# Exploring a minibinder against Mytilus sequestosome-1-like

The target is sequestosome-1-like from Mytilus.

Target sequence: MSLTVKAFLVKKGEEKREIRRFSVPADVSTSFSHLQEKILETYPSLKQGNFNLFWTDPDGDQIAFSTDKELTEALGFVENGVFKIKIKETKREDCEQEK

Starting minibinder: SLYLYKRLKRYIRERLEMIKAGARAGTMSAKQMDDIVKEQIYQFKKIKMFLSDDMIEQLIDNRYMAADEVNDFRAANGMPPNEELERMIYRAQN

Predicted complex (target, then binder):
Amino acid sequence: MSLTVKAFLVKKGEEKREIRRFSVPADVSTSFSHLQEKILETYPSLKQGNFNLFWTDPDGDQIAFSTDKELTEALGFVENGVFKIKIKETKREDCEQEK
Amino acid sequence: SLYLYKRLKRYIRERLEMIKAGARAGTMSAKQMDDIVKEQIYQFKKIKMFLSDDMIEQLIDNRYMAADEVNDFRAANGMPPNEELERMIYRAQN
Repeated sequence: MSLTVKAFLVKKGEEKREIRRFSVPADVSTSFSHLQEKILETYPSLKQGNFNLFWTDPDGDQIAFSTDKELTEALGFVENGVFKIKIKETKREDCEQEK
Repeated sequence: SLYLYKRLKRYIRERLEMIKAGARAGTMSAKQMDDIVKEQIYQFKKIKMFLSDDMIEQLIDNRYMAADEVNDFRAANGMPPNEELERMIYRAQN
């Protein structure tokens, strides 16, 4: 059994959404690092640490998630076996600024 | 204003749920779904001048959700996507 992920990449200032689907095996579906790895494979233009992930809760709010616990909570709201996530690129060099 | 933002977000969510329910029950045609999305776009256009840029940006994902459901329904039924809906949503932003 696998989880289907439908990802929507929205780059700042761009009109076009990059929408892609990929599958995640159920036994690793709660691993945030595994999801991150699949996203990087699916979107070659993305760099680790340069994007944030969001799901939409029942109230219509965009909820950030970046841990196994947060991902597990988000998966509790999945309908019809399709987990929908939004990918938003951040400004670069943000990690360098903190050093 | 915050009130108008919350009211619009609730409205968008309710219309999304109508489409999902109609698709699941087989009681709503693709035309009816299109009309619901078009009315949602009209309501956004009517009040967006009263919303801050931040509020408008926060709504962008919500504004596409109903159209995405319509196109998921179309795909499941062997129909081509309605690309007009996505164009209308984009144009309403600007």

Every structure and change in binding described here is a computational prediction, unconfirmed by measurement.

## M65L/D72W/E86R

Is the M65L/D72W/E86R mutant worth pursuing for binding?

Prediction: No, it binds far worse than the starting design.

Initially, binder M65 rests against target T56, binder D72 forms salt bridges with target K6 and K84, and binder E86 pairs with target R17. The mutant cannot be placed reliably, so its contacts are unknown. Removing acids that face positive charges is a plausible cause, though no substitution is isolated. The starting design remains the current lead.

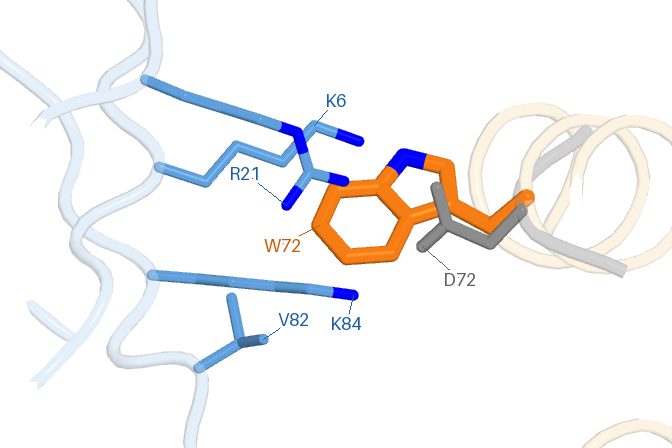
D72W overlaid on the earlier pose near target K6, R21, V82 and K84, with the old side chain gray, the new one orange and target residues blue. Dashes in these pictures mark polar contacts in a single prediction; the text follows the consensus of the predictions, so the two can differ.

## R13Q/D68W/Y90F

Does R13Q/D68W/Y90F cost us anything in binding?

Prediction: Yes, binding weakens.

In the current lead, R13 on helix 1 hydrogen-bonds to the backbone of target P58, D68 on helix 3 meets target F8 and R17, and Y90 on helix 4 lies against target E15. The mutant's position is uncertain. Bulky tryptophan may suit the site less than a small acid, but the effects cannot be separated. The mutant is dropped.

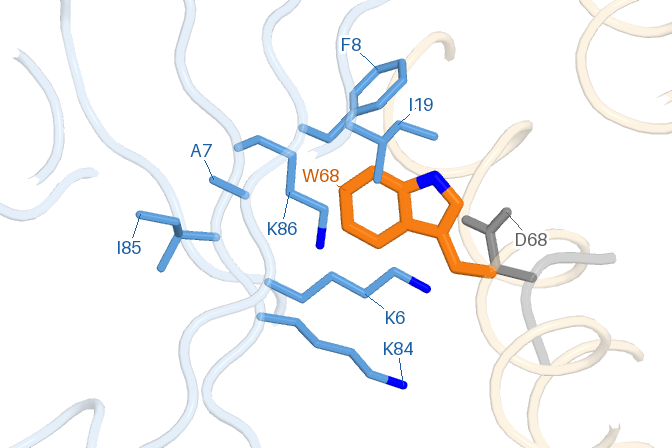
D68W with target residues including K6, F8, K84 and K86.

## R13G/D61M/E69K

Gain, loss or no change from R13G/D61M/E69K?

Prediction: A large loss.

Binder D61 and E69, both on helix 3, pair with target K88 and K84 respectively. No dependable arrangement emerges for the mutant. Neutralizing one acid and reversing the other probably spoils the charge match, while glycine removes the side chain reaching target P58 and may loosen helix 1. The current lead stands.

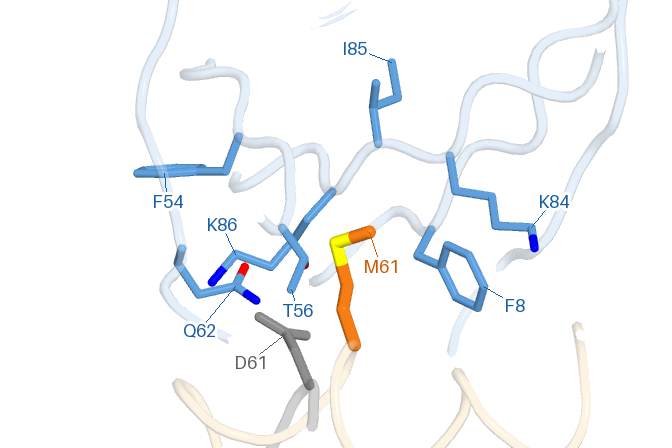
D61M with target residues including T56, Q62, K84 and K86.

## K20L/D61E/D72I

Does K20L/D61E/D72I outperform the current lead at binding?

Prediction: No, it underperforms badly.

Hydrophobic side chains replace binder K20, which pairs with target E79, and binder D72, which pairs with target K6 and K84. D61E keeps its charge but lengthens the side chain. Lost salt bridges could explain the result, although there is no trustworthy mutant complex to check. We keep none of these substitutions.

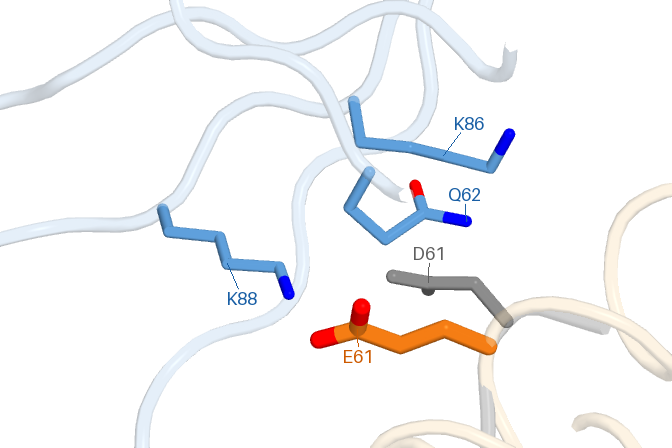
D61E overlaid on the earlier pose near target Q62, K86 and K88.

## R24L

Does R24L do anything to binding at all?

Prediction: Not really, it's about neutral.

Neither arginine nor leucine at this helix 1 position keeps steady contact with the target, which may explain the tolerance. Elsewhere, binder D61 gains a salt bridge to target K86, binder D68 switches from target R17 to K6, and binder M65 leaves target T56. The current lead retains R24.

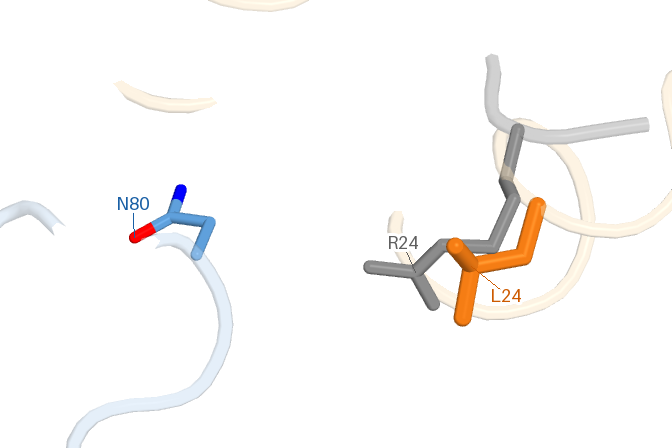
R24L with target N80.

## Q58N/R87L/Y90F

What's Q58N/R87L/Y90F likely to do to binding?

Prediction: Likely enhance it.

Binder Q58 and R87 have no lasting target contacts. Now the shorter N58 on helix 3 hydrogen-bonds to the backbone of target G60 and Q62, and to the Q62 side chain. On helix 4, L87 meets target E15, while F90 extends the tyrosine's E15 contact across the target's G13–E15 loop.

Binder D61 gains a salt bridge to target R17 as binder D68 and E86 lose theirs. Both the hydrogen bonds and the loop packing may help. This mutant becomes the current lead.

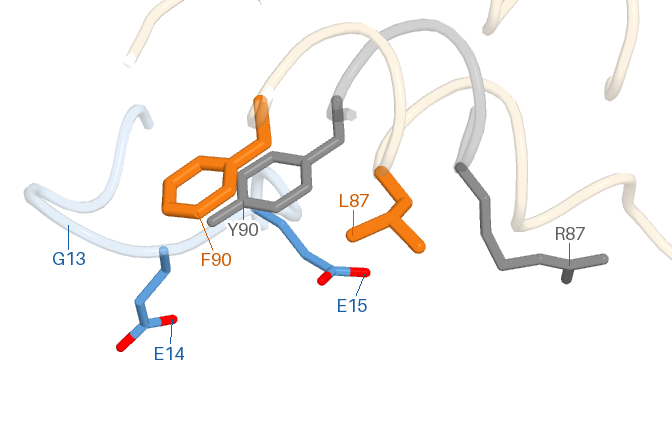
Y90F and R87L beside target G13, E14 and E15.

## N58D/E69D/F90L

Is N58D/E69D/F90L worth pursuing for binding?

Prediction: No, it binds far worse.

These substitutions look conservative, yet the mutant finds no convincing placement. Aspartate cannot donate side-chain hydrogen bonds as binder N58 can near target G60 and Q62. Shortening binder E69 may strain its bridge to target K84, and leucine may cover the target's G13–E15 loop less well than phenylalanine. The current lead is unchanged.

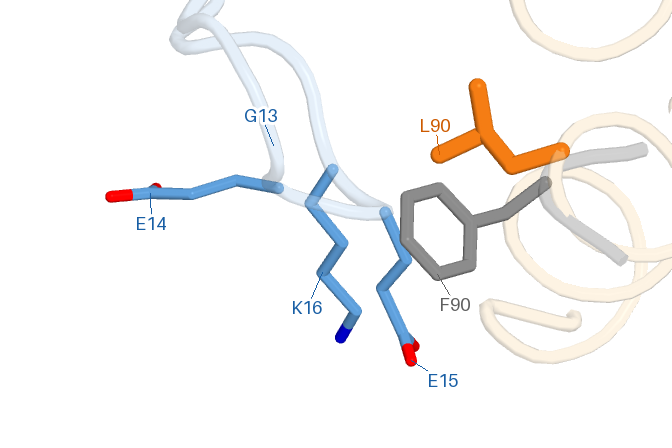
F90L overlaid on the earlier pose near target G13, E14, E15 and K16.

## E86S

Does E86S cost us anything in binding?

Prediction: Yes, some binding is lost.

Binder E86 on helix 4 only grazes target E15, K16 and R17, and serine no longer reaches R17. Binder N58 and N62 also lose hydrogen bonds to target Q62, and binder D72 loses a bridge to target R21. The glutamate may attract the loop's basic residues even without close contact, and it stays.

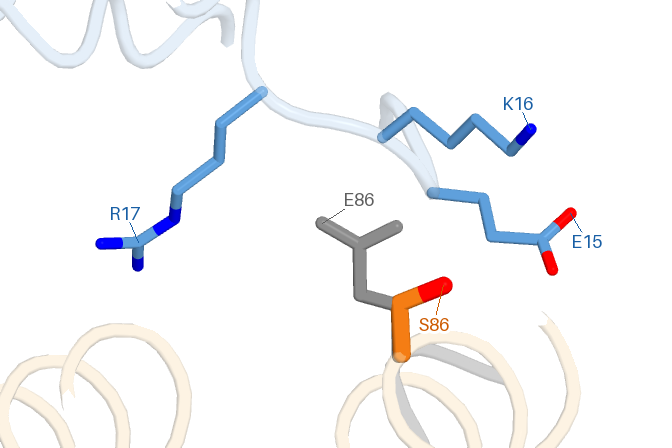
E86S near target E15, K16 and R17.

## M65L/L87R/R91K

Gain, loss or no change from M65L/L87R/R91K?

Prediction: A large gain.

On helix 3, M65 lies against target F8 and K84, whereas L65 sits against F8 and T56. The restored binder R87 touches target E15 as leucine does, and binder position 91 has no steady contact either way. Binder E57 gains a bridge to target K86, while binder D61 loses its bridge to K88.

Compact leucine may fit the strand surface better, but it cannot take sole credit. Its presence here suggests that D72W or E86R drives the first mutant's decline. M65L/L87R/R91K joins the current lead.

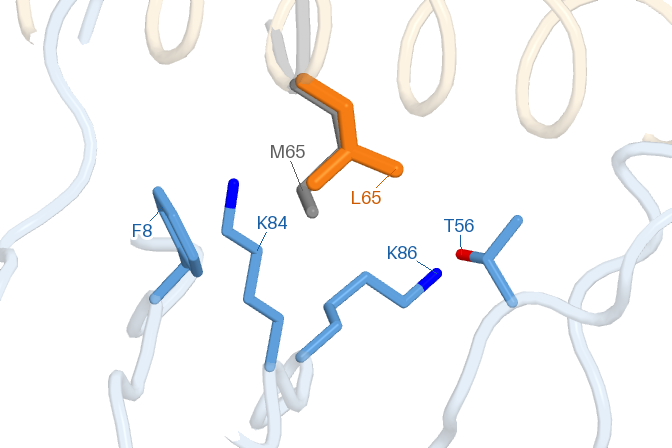
M65L among target F8, T56, K84 and K86.

## N58L/D68N/E86H

Does N58L/D68N/E86H outperform the current lead at binding?

Prediction: No, it falls far short.

Leucine cannot reproduce binder N58's hydrogen bonds to the target backbone at G60 and Q62. D68N removes the charge pairing with target K6 and K84, and E86H removes an acid near target K16 and R17. Any of these could matter, and the mutant's own contacts are unresolved. We set it aside.

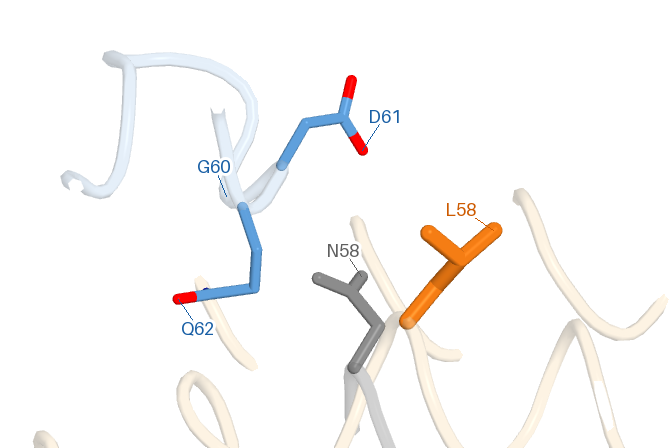
N58L overlaid on the earlier pose near target G60, D61 and Q62.

## D61A

Does D61A do anything to binding at all?

Prediction: Yes, it weakens it greatly.

Binder D61 bridges to target R17 and K86 while nestling against Q62. Alanine keeps only the Q62 contact, and binder N58 and Y64 lose hydrogen bonds to the target backbone. This single substitution suggests that the acid anchors helix 3 between a target loop and strand. The current lead keeps D61.

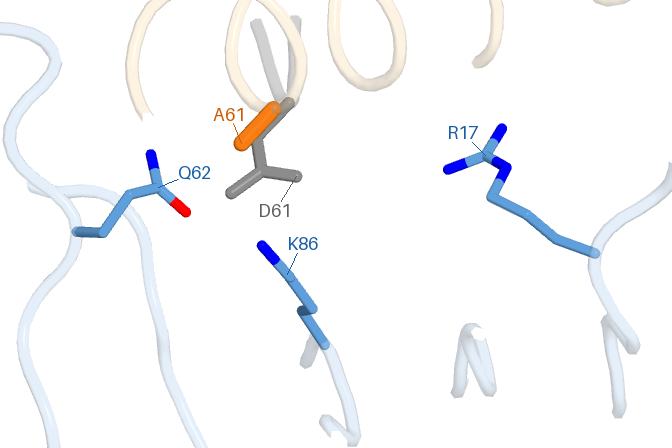
D61A with target R17, Q62 and K86.

## K9N

What's K9N likely to do to binding?

Prediction: Likely diminish it sharply.

Binder K9 on helix 1 forms a salt bridge with the target's D61. Asparagine instead hydrogen-bonds to the backbone of target D59, and binder Y5 picks up target D61. Neutral hydrogen bonds apparently cannot replace a positive charge beside this acidic stretch. Binder E57 also loses its bridge to target K86. We keep K9.

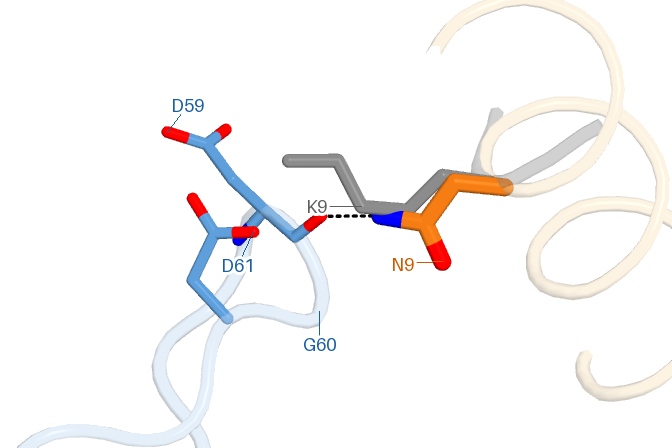
K9N beside target D59, G60 and D61.

## E86F

Is E86F worth pursuing for binding?

Prediction: No, it binds worse.

Phenylalanine settles against target K16, where glutamate only skims the loop, and binder N58 regains a hydrogen bond to target Q62. These added contacts do not explain the decline. Since both small serine and large phenylalanine fare worse, the missing negative charge is the likelier cause. Binder E86 stays.

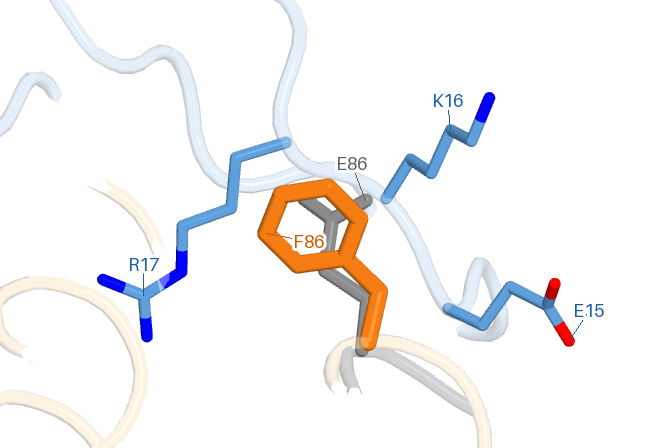
E86F near target E15, K16 and R17.

## L65R

Does L65R cost us anything in binding?

Prediction: Yes, a great deal.

Binder L65 rests on target F8 and T56. Arginine still reaches F8 and even hydrogen-bonds to T56, but it brings a positive charge close to target K84. Repulsion probably outweighs the new bond, and binder N62 and Y64 lose packing too. The current lead keeps leucine.

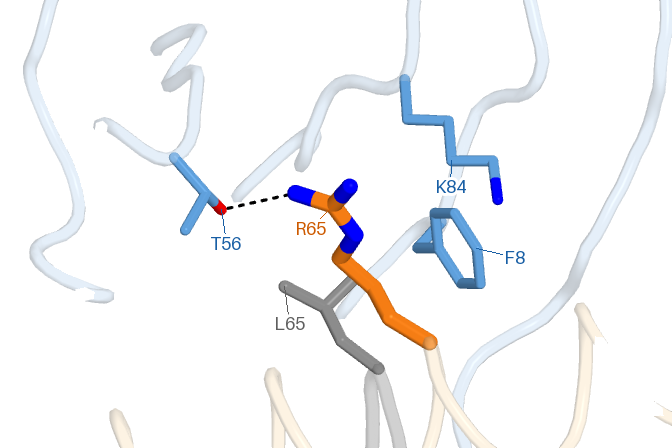
L65R among target F8, T56 and K84.

## D61E

Gain, loss or no change from D61E?

Prediction: A loss.

Glutamate preserves the aspartate's bridges to target R17 and K86 and its contact with Q62. However, as with alanine, binder N58 and Y64 lose their hydrogen bonds to the backbone of target G60 and E15. The extra length may displace these neighbors, suggesting that reach matters alongside charge. Aspartate stays.

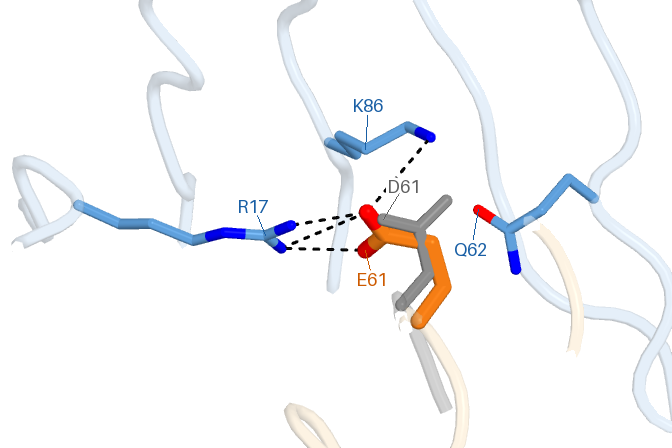
D61E with target R17, Q62 and K86.

## R63I

Does R63I outperform the current lead at binding?

Prediction: Yes, it outperforms.

Neither side chain at this helix 3 position steadily touches the target. Binder R13 shifts its hydrogen bond from the backbone of target P58 to that of D57, while binder Y64 and L65 lose packing against target E15 and F8. The contacts do not explain the gain, which may arise within the binder's own fold. R63I joins the current lead.

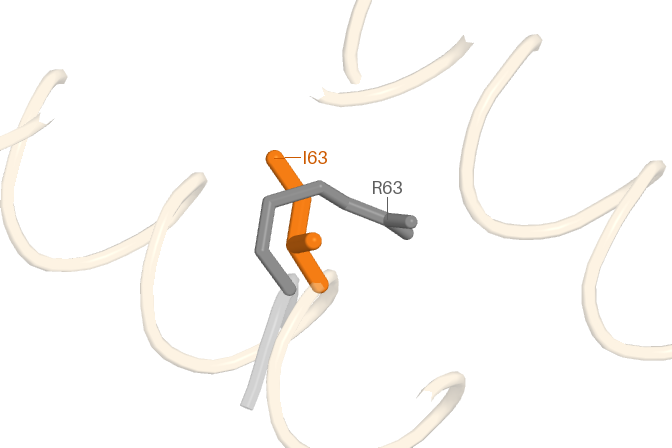
R63I, with no target residue near enough to draw.

## N58H/N62L/Y64W

Does N58H/N62L/Y64W do anything to binding at all?

Prediction: Yes, it weakens it severely.

Binder H58 and L62 still touch target Q62 and G60 respectively, but the asparagines' hydrogen bonds are gone. Binder W64 lies against target R17 just as tyrosine does. Losing the bonds to the target backbone seems the likeliest cause, although tryptophan may contribute. The current lead stands.

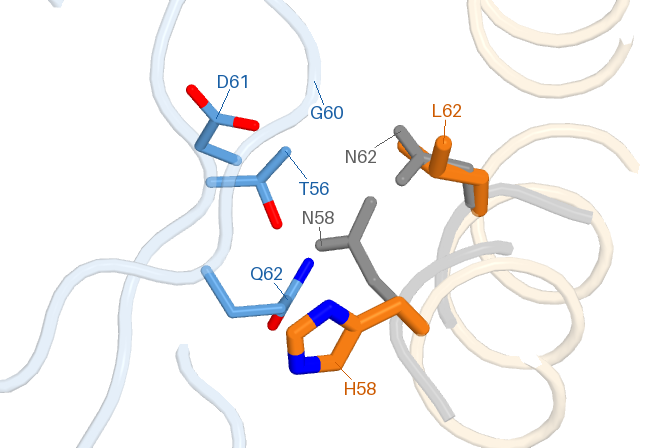
N62L and N58H beside target T56, G60, D61 and Q62.

## E57M/D72F/F90Y

What's E57M/D72F/F90Y likely to do to binding?

Prediction: Likely diminish it greatly.

Binder E57 pairs with target K86 and K88, and binder D72 with target K6 and R21. Neither hydrophobic replacement holds a target contact. Binder Y90 keeps phenylalanine's packing against target E14 and E15, so suspicion falls mainly on the missing helix 3 acids. The mutant is dropped.

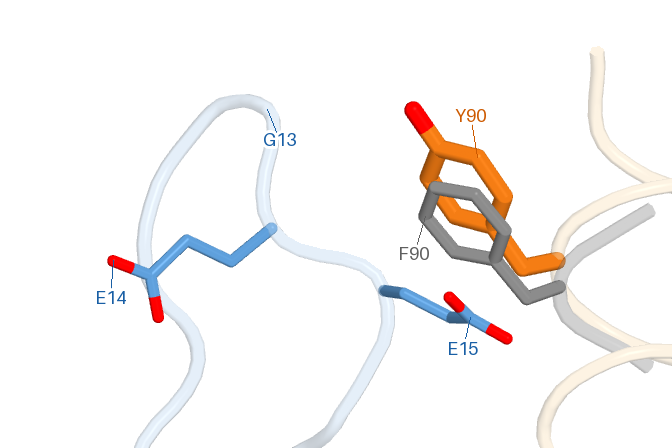
F90Y beside target G13, E14 and E15.

## Y64D/L65E/F90L

Is Y64D/L65E/F90L worth pursuing for binding?

Prediction: No, it binds far worse.

Binder D64 adds a salt bridge to tyrosine's contact with target R17, but binder D61 loses its own bridge there. Binder E65 and L90 only brush target T56 and E15, where leucine and phenylalanine pack. Extra acids apparently cannot make up for that lost packing. The current lead is unchanged.

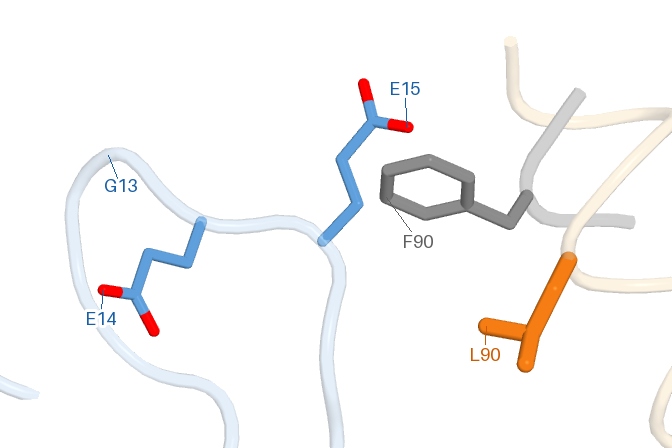
F90L beside target G13, E14 and E15.

## What this target wants from a binder

The best design overall carries Q58N/R63I/M65L/Y90F/R91K. It is predicted to bind far better than the start, with a confidently modelled interface.

Final sequence: SLYLYKRLKRYIRERLEMIKAGARAGTMSAKQMDDIVKEQIYQFKKIKMFLSDDMIENLIDNIYLAADEVNDFRAANGMPPNEELERMIFKAQN

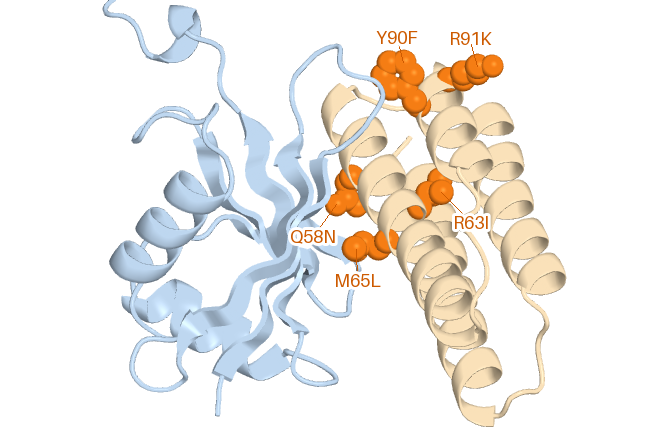
The final complex, with the target pale blue, the binder pale orange and side chains that differ from the start as orange spheres.

The predictions favor an acidic face on binder helix 3, where E57, D61, D68, E69 and D72 meet the target's K6, R17, R21, K84, K86 and K88. Evidence is clearest at binder position 61, where aspartate beats both alanine and glutamate; the other acids change only in combinations. On helix 1 the charges reverse, with binder K9 and K20 meeting target D61 and E79.

Among the acids, the favored binder has asparagines at 58 and 62 to bond with the target backbone around G60, Y64 against target R17, and leucine at 65 against target T56. On helix 4, it has F90 against target E14 and E15, and glutamate at 86 near target K16 and R17.

The predictions argue against positive charge at binder position 65, hydrophobic replacements for the interface acids or asparagines, and trading binder K9's salt bridge for a neutral hydrogen bond.